Biochemist: The target is a HIT family protein from Euryarchaeota: MSCIFCRIVDGDLPSRTVYESSEALAFLDANPLTKGHTLVVPKDHYETVGDLPPEAAGAVFEAVSAVTPRVEAAVDADATTVAVNNGEAAGQEVPHTHVHVVPRFEGDGNGPIHRLFSARPSLSDAELDDIAAAIRDVEV

The starting binder is a nanobody, numbered sequentially along its chain: QVQLVESGGGLVQPGGRLRLSCAASGFTHPILLFQWYRQSPGTERELVAAIILLLDMTDYGDSVKGRFTISRDNAKTTVYLEMNSLKPEDTATYYCSALAYDTDYWGRGTQVTVSS

Computed backbone of the complex, before any changes:
């Protein structure tokens, strides 16, 4: 198994690092969706968000929290979209958890997360209650 | 059906130059990284050059910095290695590799011989 983000974290490949802690690294995406598009990764190899132990999950989101205002200020962005493609079916192309921090600009023509989906399910109150119970009852 | 096919090797005199090509086909995931490695008999494979597509950055082994250049043709998924000021110690089999998703893929190699 090979992981490009692990090679970046280990210093085997270069990156444009913008934040580093003991457990997280943030660096620029070179094929950005917008100017300043940043990736935040755990230093240890976890493929999906659900694989993150609590300490790593905390460190990654602490990095996201620190990075968003810096990215916004540096590129004069009006906001950021923070997103994870979690799993191959969701379009994850590197099997190492990474959070996208994507600068947004007033009038940039891009939509919010709900514009990614063309159809919405029609669910009754009973179906919603059943789903919520099912989620709570999953043993992990 | 993933294929990496190297070409452009051959015999060249010291101080000469060559251009290696590596054509990639059959990939179902985006290629994240191309690398050139080389190996002489009785030695381990040595990194020559890398182009990190995800980061739009290049990297080079110390022995080839300033003499070799890695590049690619985005339209054709081909990576190149321009080798200038060649020395006898550059004699090796040169291998192209590509990383996609979680797998490194390798070509069969092309021979470069630098000799008078």
């Amino acid at each position: 198994m090979s992981c490009i983000f692990c090679r970046i974290v280990d210093g085997d490949l270069p990156s444009r690092t913008v934040y580093e802690s003991s457990e997280a690294l943030a660096f620029l995406d070179a094929n950005p969706l917008t100017k300043g598009h940043t990736l935040v990764v755990p230093k240890d190899h976890y493929e999906t968000v659900g694989d993150l132990p609590p300490e790593a999950a905390g460190a990654v989101f602490e990095a996201v929290s620190a990075v968003t205002p810096r990215v916004e200020a540096a590129v004069d962005a009006d906001a950021t979209t923070v997103a994870v493609n979690n799993g191959e079916a969701a379009g994850q192309e590197v099997p190492h958890t990474h959070v996208h921090v994507v600068p947004r600009f007033e009038g940039d023509g891009n939509g919010p997360i709900h514009r990614l989906f063309s159809a919405r399910p029609s669910l009754s109150d009973a179906e919603l209650d059943d789903i919520a119970a099912a989620i709570r009852d999953v043993e992990v | 059906q993933v294929q990496l096919v190297e070409s452009g090797g051959g015999l060249v005199q010291p101080g000469g130059r060559l251009r290696l090509s590596c054509a990639a086909s059959g990939f179902t995931h985006p290629i994240l990284l191309f690398q050139w490695y080389r190996q002489s008999p009785g030695t381990e494979r040595e990194l020559v050059a890398a182009i990190i597509l995800l980061l739009d950055m290049t990297d080079y082994g110390d022995s080839v910095k300033g003499r070799f250049t890695i590049s690619r043709d985005n339209a054709k998924t081909t990576v190149y290695l321009e080798m200038n000021s060649l020395k006898p110690e550059d004699t090796a089999t040169y291998y192209c590799s590509a990383l996609a998703y979680d797998t490194d893929y390798w070509g069969r190699g092309t021979q470069v011989t630098v000799s008078s």

Where do they meet?

Structural biologist: The binder's CDR1 and CDR3 reach the target's N-terminal stretch, including S2, I4 and R7, and a patch around E88 and E93 to P95. CDR2 lies along target L13 to R16 and reaches F27, A30 and N31. Every structure and binding effect here is a model prediction, not an experimental finding.

Biochemist: With the best design so far always serving as parent, is D56G + D104Y bad news for binding?

Structural biologist: No, the prediction is good news, and this candidate becomes the parent. In CDR3, D104 had a hydrogen bond to target S2 and a salt bridge to R7. Tyrosine hydrogen-bonds to R7 and the S2 backbone and packs against target M1, as framework Y37 now does too. CDR2 position 56 only grazes the target either way. Covering M1 may help, but neither replacement is isolated.

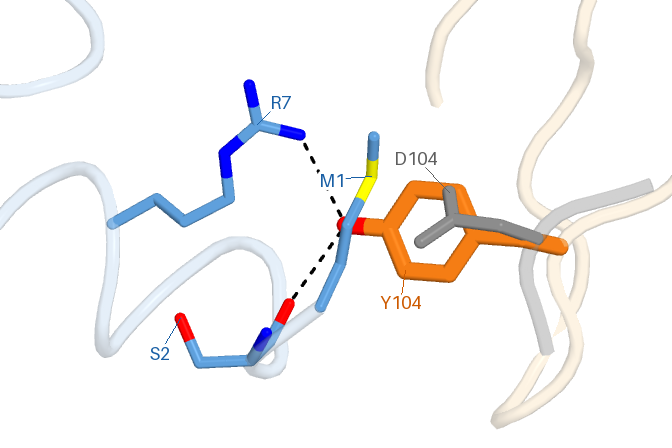
D104Y beside target M1, S2 and R7, with the old side chain gray, the new one orange and target residues blue. Dashes in these pictures mark polar contacts in a single prediction; only those that persist from model to model count as bonds in the text.

Biochemist: Does L32V + T58P undermine what the parent does well?

Structural biologist: Yes, severely, by prediction. In CDR1, L32 spans target I4 and V94, while the shorter valine reaches only I4. Binder L54 also loses I4. Position 58 hardly meets the target, though proline could distort the CDR2 backbone. Either replacement could be responsible.

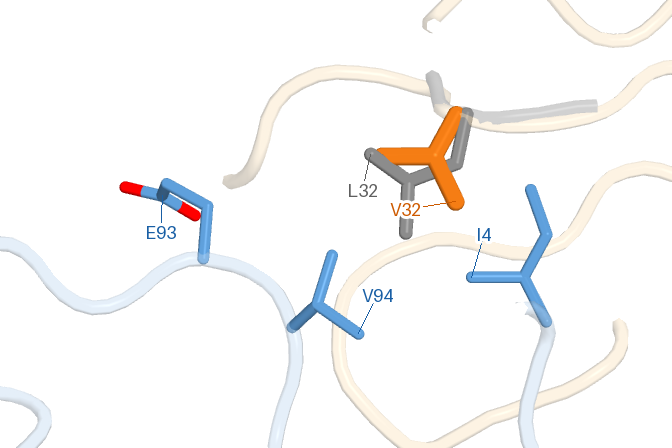
L32V with target I4, E93 and V94.

Biochemist: Classify binding with L55A: increased, decreased or unchanged?

Structural biologist: Increased, in the model, so this is the new parent. The CDR2 residue gives up target I8 and F27 but keeps its packing on S15 and its backbone hydrogen bond to R16. Binder G56 gains a backbone bond to R16, and L33 regains contact with target L13. Perhaps the smaller side chain lets the loop settle better.

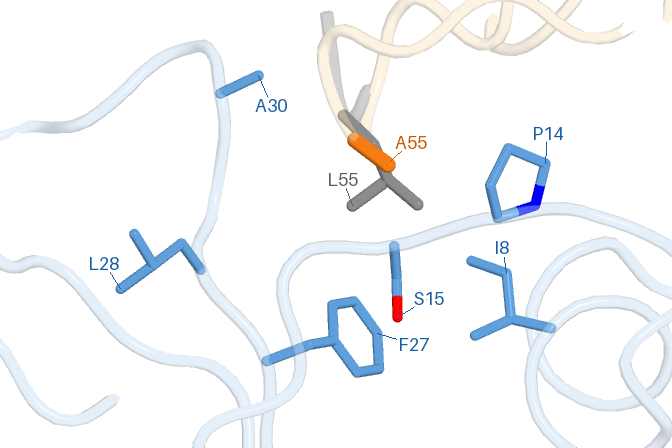
L55A with target I8, P14, S15, F27, L28 and A30.

Biochemist: What's the likely effect of L32V + Y104I?

Structural biologist: Likely a loss in binding, as predicted by the model. Valine again falls short of target V94. Isoleucine touches target S2 but has no hydroxyl for hydrogen bonding and loses R7. Target M1 also loses its packing with binder positions 37, 104 and 106. Both sites suffer, so I can't divide the blame.

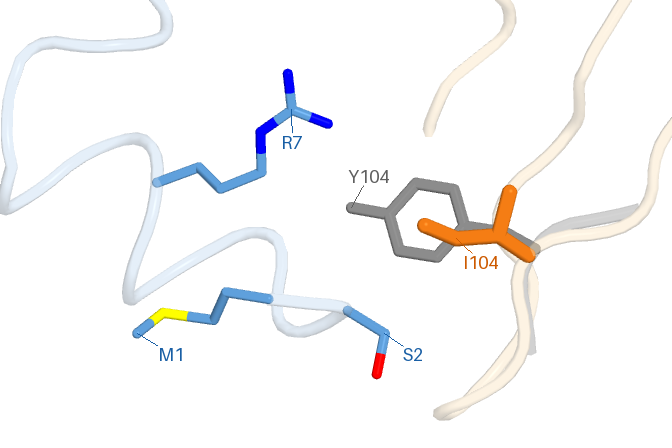
Y104I with target M1, S2 and R7.

Biochemist: How does M57N look for binding?

Structural biologist: Very poor; predicted binding deteriorates sharply. The CDR2 methionine lies along target P14, S15 and R16, whereas asparagine touches only P14. A short, polar side chain apparently cannot cover that stretch.

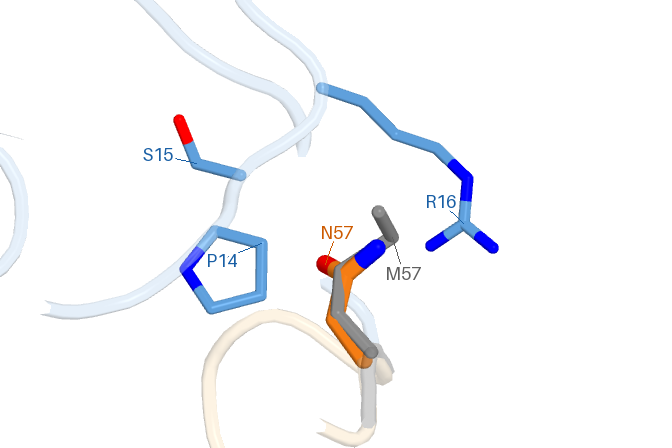
M57N with target P14, S15 and R16.

Biochemist: Is L99R + Y104R going to bind worse?

Structural biologist: Yes, far worse in the prediction, with no reliable placement on the target. In the parent's CDR3, L99 rests on target I4, and Y104 engages M1, S2 and R7. Positive charges beside hydrophobic I4 and positive R7 are plausibly unwelcome, but there are no trustworthy new contacts to inspect.

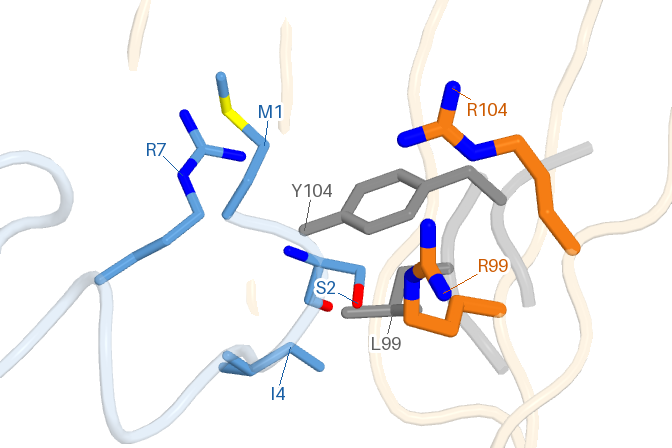
L99R + Y104R with target M1, S2, I4 and R7.

Biochemist: Is M57F + D59F bad news for binding?

Structural biologist: Yes, it's predicted to be. F57 covers the same three target residues as methionine, but F59 loses the aspartate's contact with target P14 and finds no stable alternative. Binder L33 also leaves target L13, and I52 leaves I4. Two bulky rings may unsettle CDR2, though their effects aren't separated.

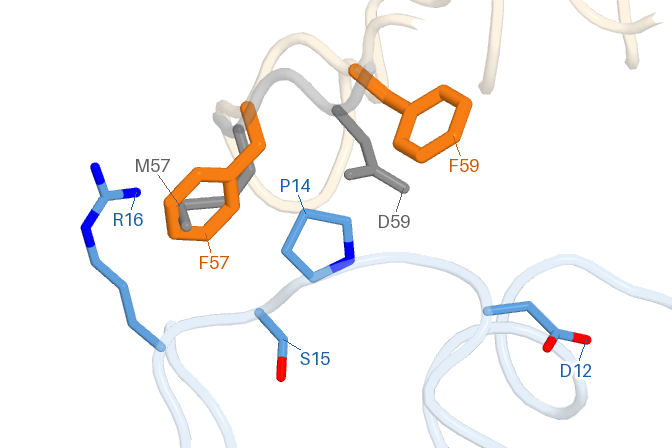
M57F + D59F with target D12, P14, S15 and R16.

Biochemist: Does L32V + Y101N undermine the parent?

Structural biologist: Yes, predicted binding falls steeply, and the model cannot place the binder confidently. The parent's CDR3 Y101 packs against target E88, E93 and P95, while L32 touches I4 and V94. Shrinking both probably removes too much support from that patch.

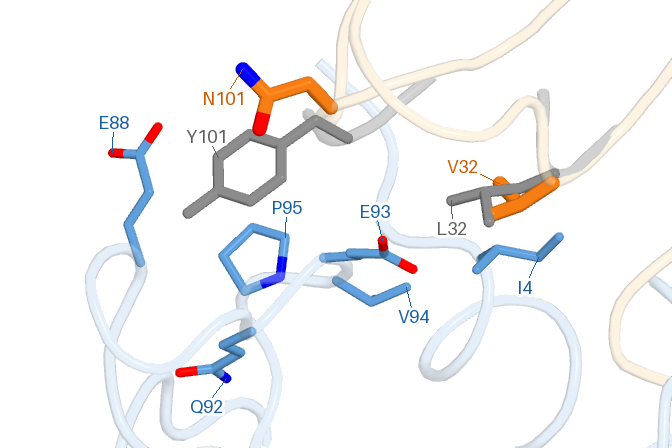
L32V + Y101N with target I4, E88, Q92, E93, V94 and P95.

Biochemist: How would you classify binding with G56W?

Structural biologist: Greatly decreased, as modelled. Tryptophan packs against target A30, but the glycine's backbone bond to target R16 disappears, and binder A55 loses target S15. I infer that this part of CDR2 accommodates bulk poorly, or needs glycine's backbone freedom.

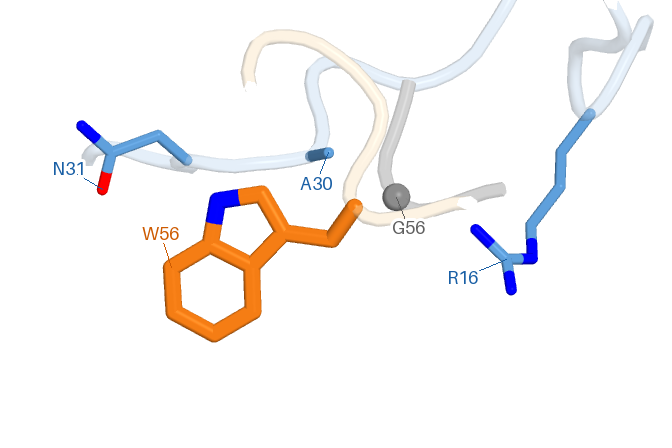
G56W with target R16, A30 and N31.

Biochemist: What's the likely effect of L53Y?

Structural biologist: A loss in predicted binding. Leucine and tyrosine make the same backbone hydrogen bond from CDR2 to target N31, so the ring adds no contact. Neighboring binder I52 loses target I4, but otherwise the contacts explain little.

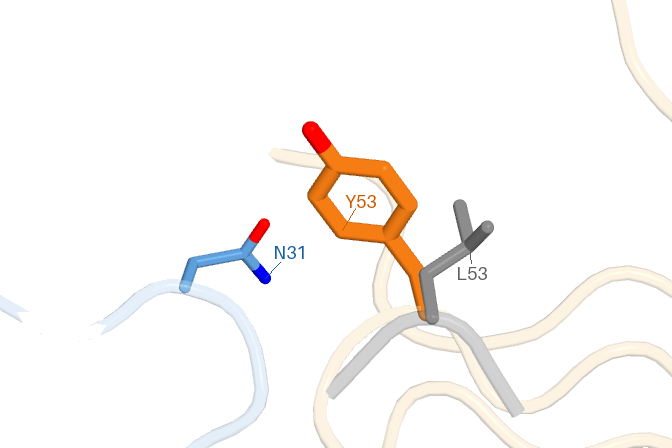
L53Y with target N31.

Biochemist: How does I52Y + Y104F look?

Structural biologist: Very poor, with much weaker predicted binding and no dependable pose. In CDR2, I52 sits against a hydrophobic patch of target I4, L13 and P14, which tyrosine might crowd. Phenylalanine at 104 lacks the hydroxyl available for bonding to the target. Either could matter.

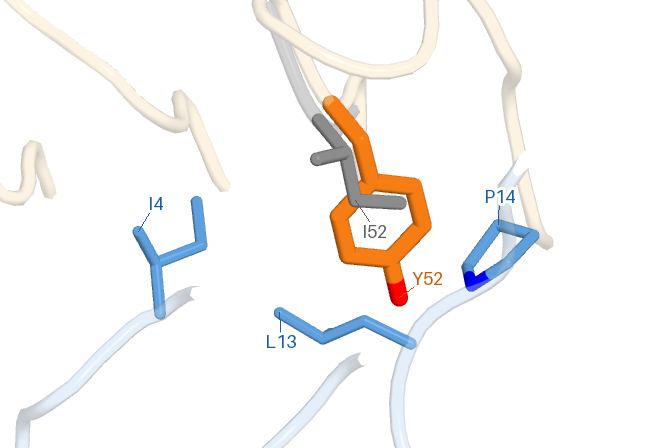
I52Y with target I4, L13 and P14.

Biochemist: Is I52V + D59H going to bind worse?

Structural biologist: No, it's predicted to bind better, and it becomes the parent. Valine retains target I4, L13 and P14, and histidine touches P14 as aspartate did. Binder G56 even loses its bond to target R16, so the contacts don't explain the gain. A snugger fit at 52 or removal of the charge at 59 might contribute.

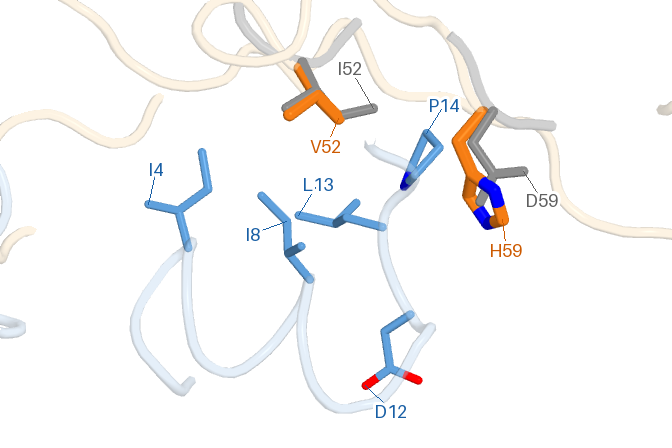
I52V + D59H with target I4, I8, D12, L13 and P14.

Biochemist: Is V52Y + Y104D bad news?

Structural biologist: Yes, very bad, according to the model. Y52 keeps target I4 and L13 and hydrogen-bonds to the P14 backbone, but binder L54 loses target F5 and its backbone bond with A30. D104 restores the salt bridge to target R7, while both it and binder Y37 lose M1. The new polar contacts don't appear to compensate.

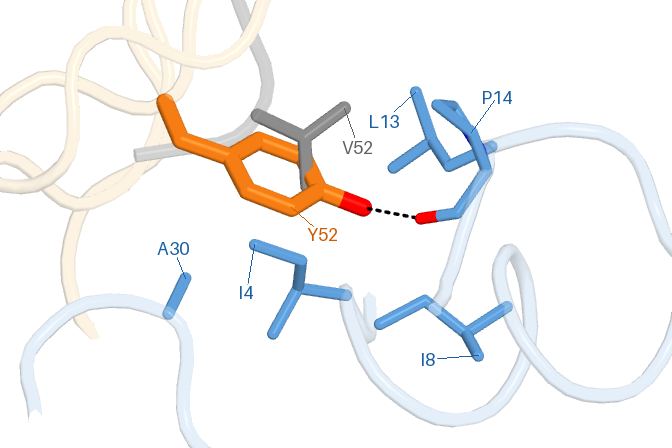
V52Y with target I4, I8, L13, P14 and A30.

Biochemist: Does V52Y alone undermine the parent?

Structural biologist: Yes, it's enough for a large predicted loss. Tyrosine keeps valine's packing partners and adds the bond to the target's P14 backbone. Yet binder L54 again loses target F5 and the A30 backbone bond, and L33 loses L13. The ring seems to gain its contact by displacing its neighbors.

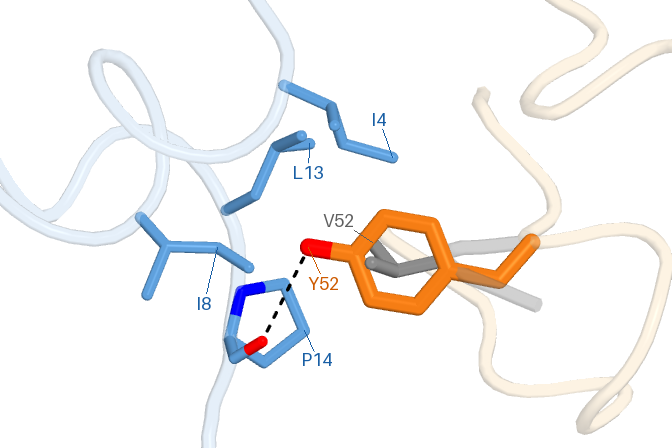
V52Y with target I4, I8, L13 and P14.

Biochemist: Classify the effect of Y101S on binding.

Structural biologist: A predicted decrease. Serine hydrogen-bonds to the target's E93 backbone but gives up the ring's packing on E88, E93 and P95. CDR1 suffers too: H29 loses its bond to target E88, P30 loses E93, and L32 loses V94. The tyrosine appears to support this whole side of the interface.

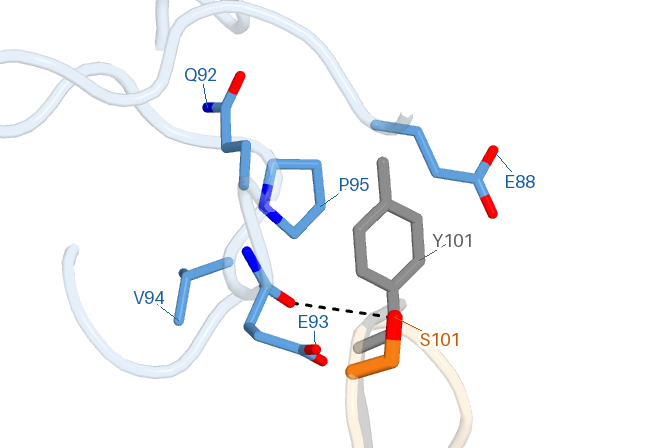
Y101S with target E88, Q92, E93, V94 and P95.

Biochemist: What's the likely effect of V52E + Y101E?

Structural biologist: Likely a large loss in computed binding, and no credible pose emerges. One glutamate replaces the valine facing hydrophobic target I4, L13 and P14; the other replaces the ring beside acidic E88 and E93. Burying a charge and bringing like charges together are both plausible penalties.

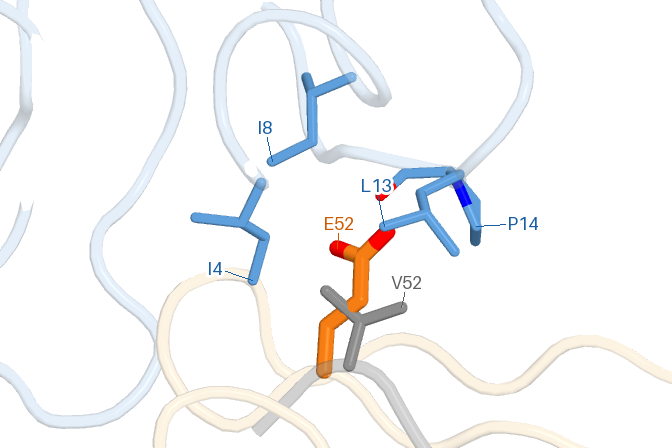
V52E with target I4, I8, L13 and P14.

Biochemist: Which candidate comes out best overall?

Structural biologist: The one carrying I52V + L55A + D56G + D59H + D104Y. It is predicted to bind far better than the start, with a confidently modelled interface. Its sequence is: QVQLVESGGGLVQPGGRLRLSCAASGFTHPILLFQWYRQSPGTERELVAAIVLLAGMTHYGDSVKGRFTISRDNAKTTVYLEMNSLKPEDTATYYCSALAYDTYYWGRGTQVTVSS

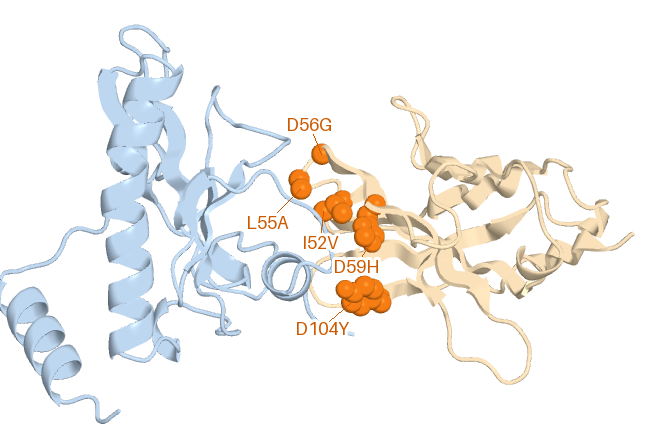
The final complex, with the target pale blue, the binder pale orange and side chains that differ from the start as orange spheres.

Biochemist: So what does this target want from a binder?

Structural biologist: In CDR2, the predictions favor a compact hydrophobic residue at 52 against target I4, L13 and P14, small residues at 55 and 56, and a long nonpolar side chain at 57 along P14 to R16. Binder residues 53 to 55 supply backbone hydrogen bonds to target N31, A30 and R16, and those are worth preserving.

Elsewhere, they favor tyrosine at 101 against target E88, E93 and P95. The best design also has leucines at 32 and 99 on target I4, histidine at 59 on P14, and tyrosine at 104, covering M1 while bonding to S2 and R7. Those four positions were only changed in combination, so their individual roles are less certain.

The predictions argue against large rings at 52, 53 and 56, short polar residues at 57 and 101 and, more tentatively, charges facing hydrophobic patches or like charges. An extra hydrogen bond doesn't seem worth disturbing the packing around it.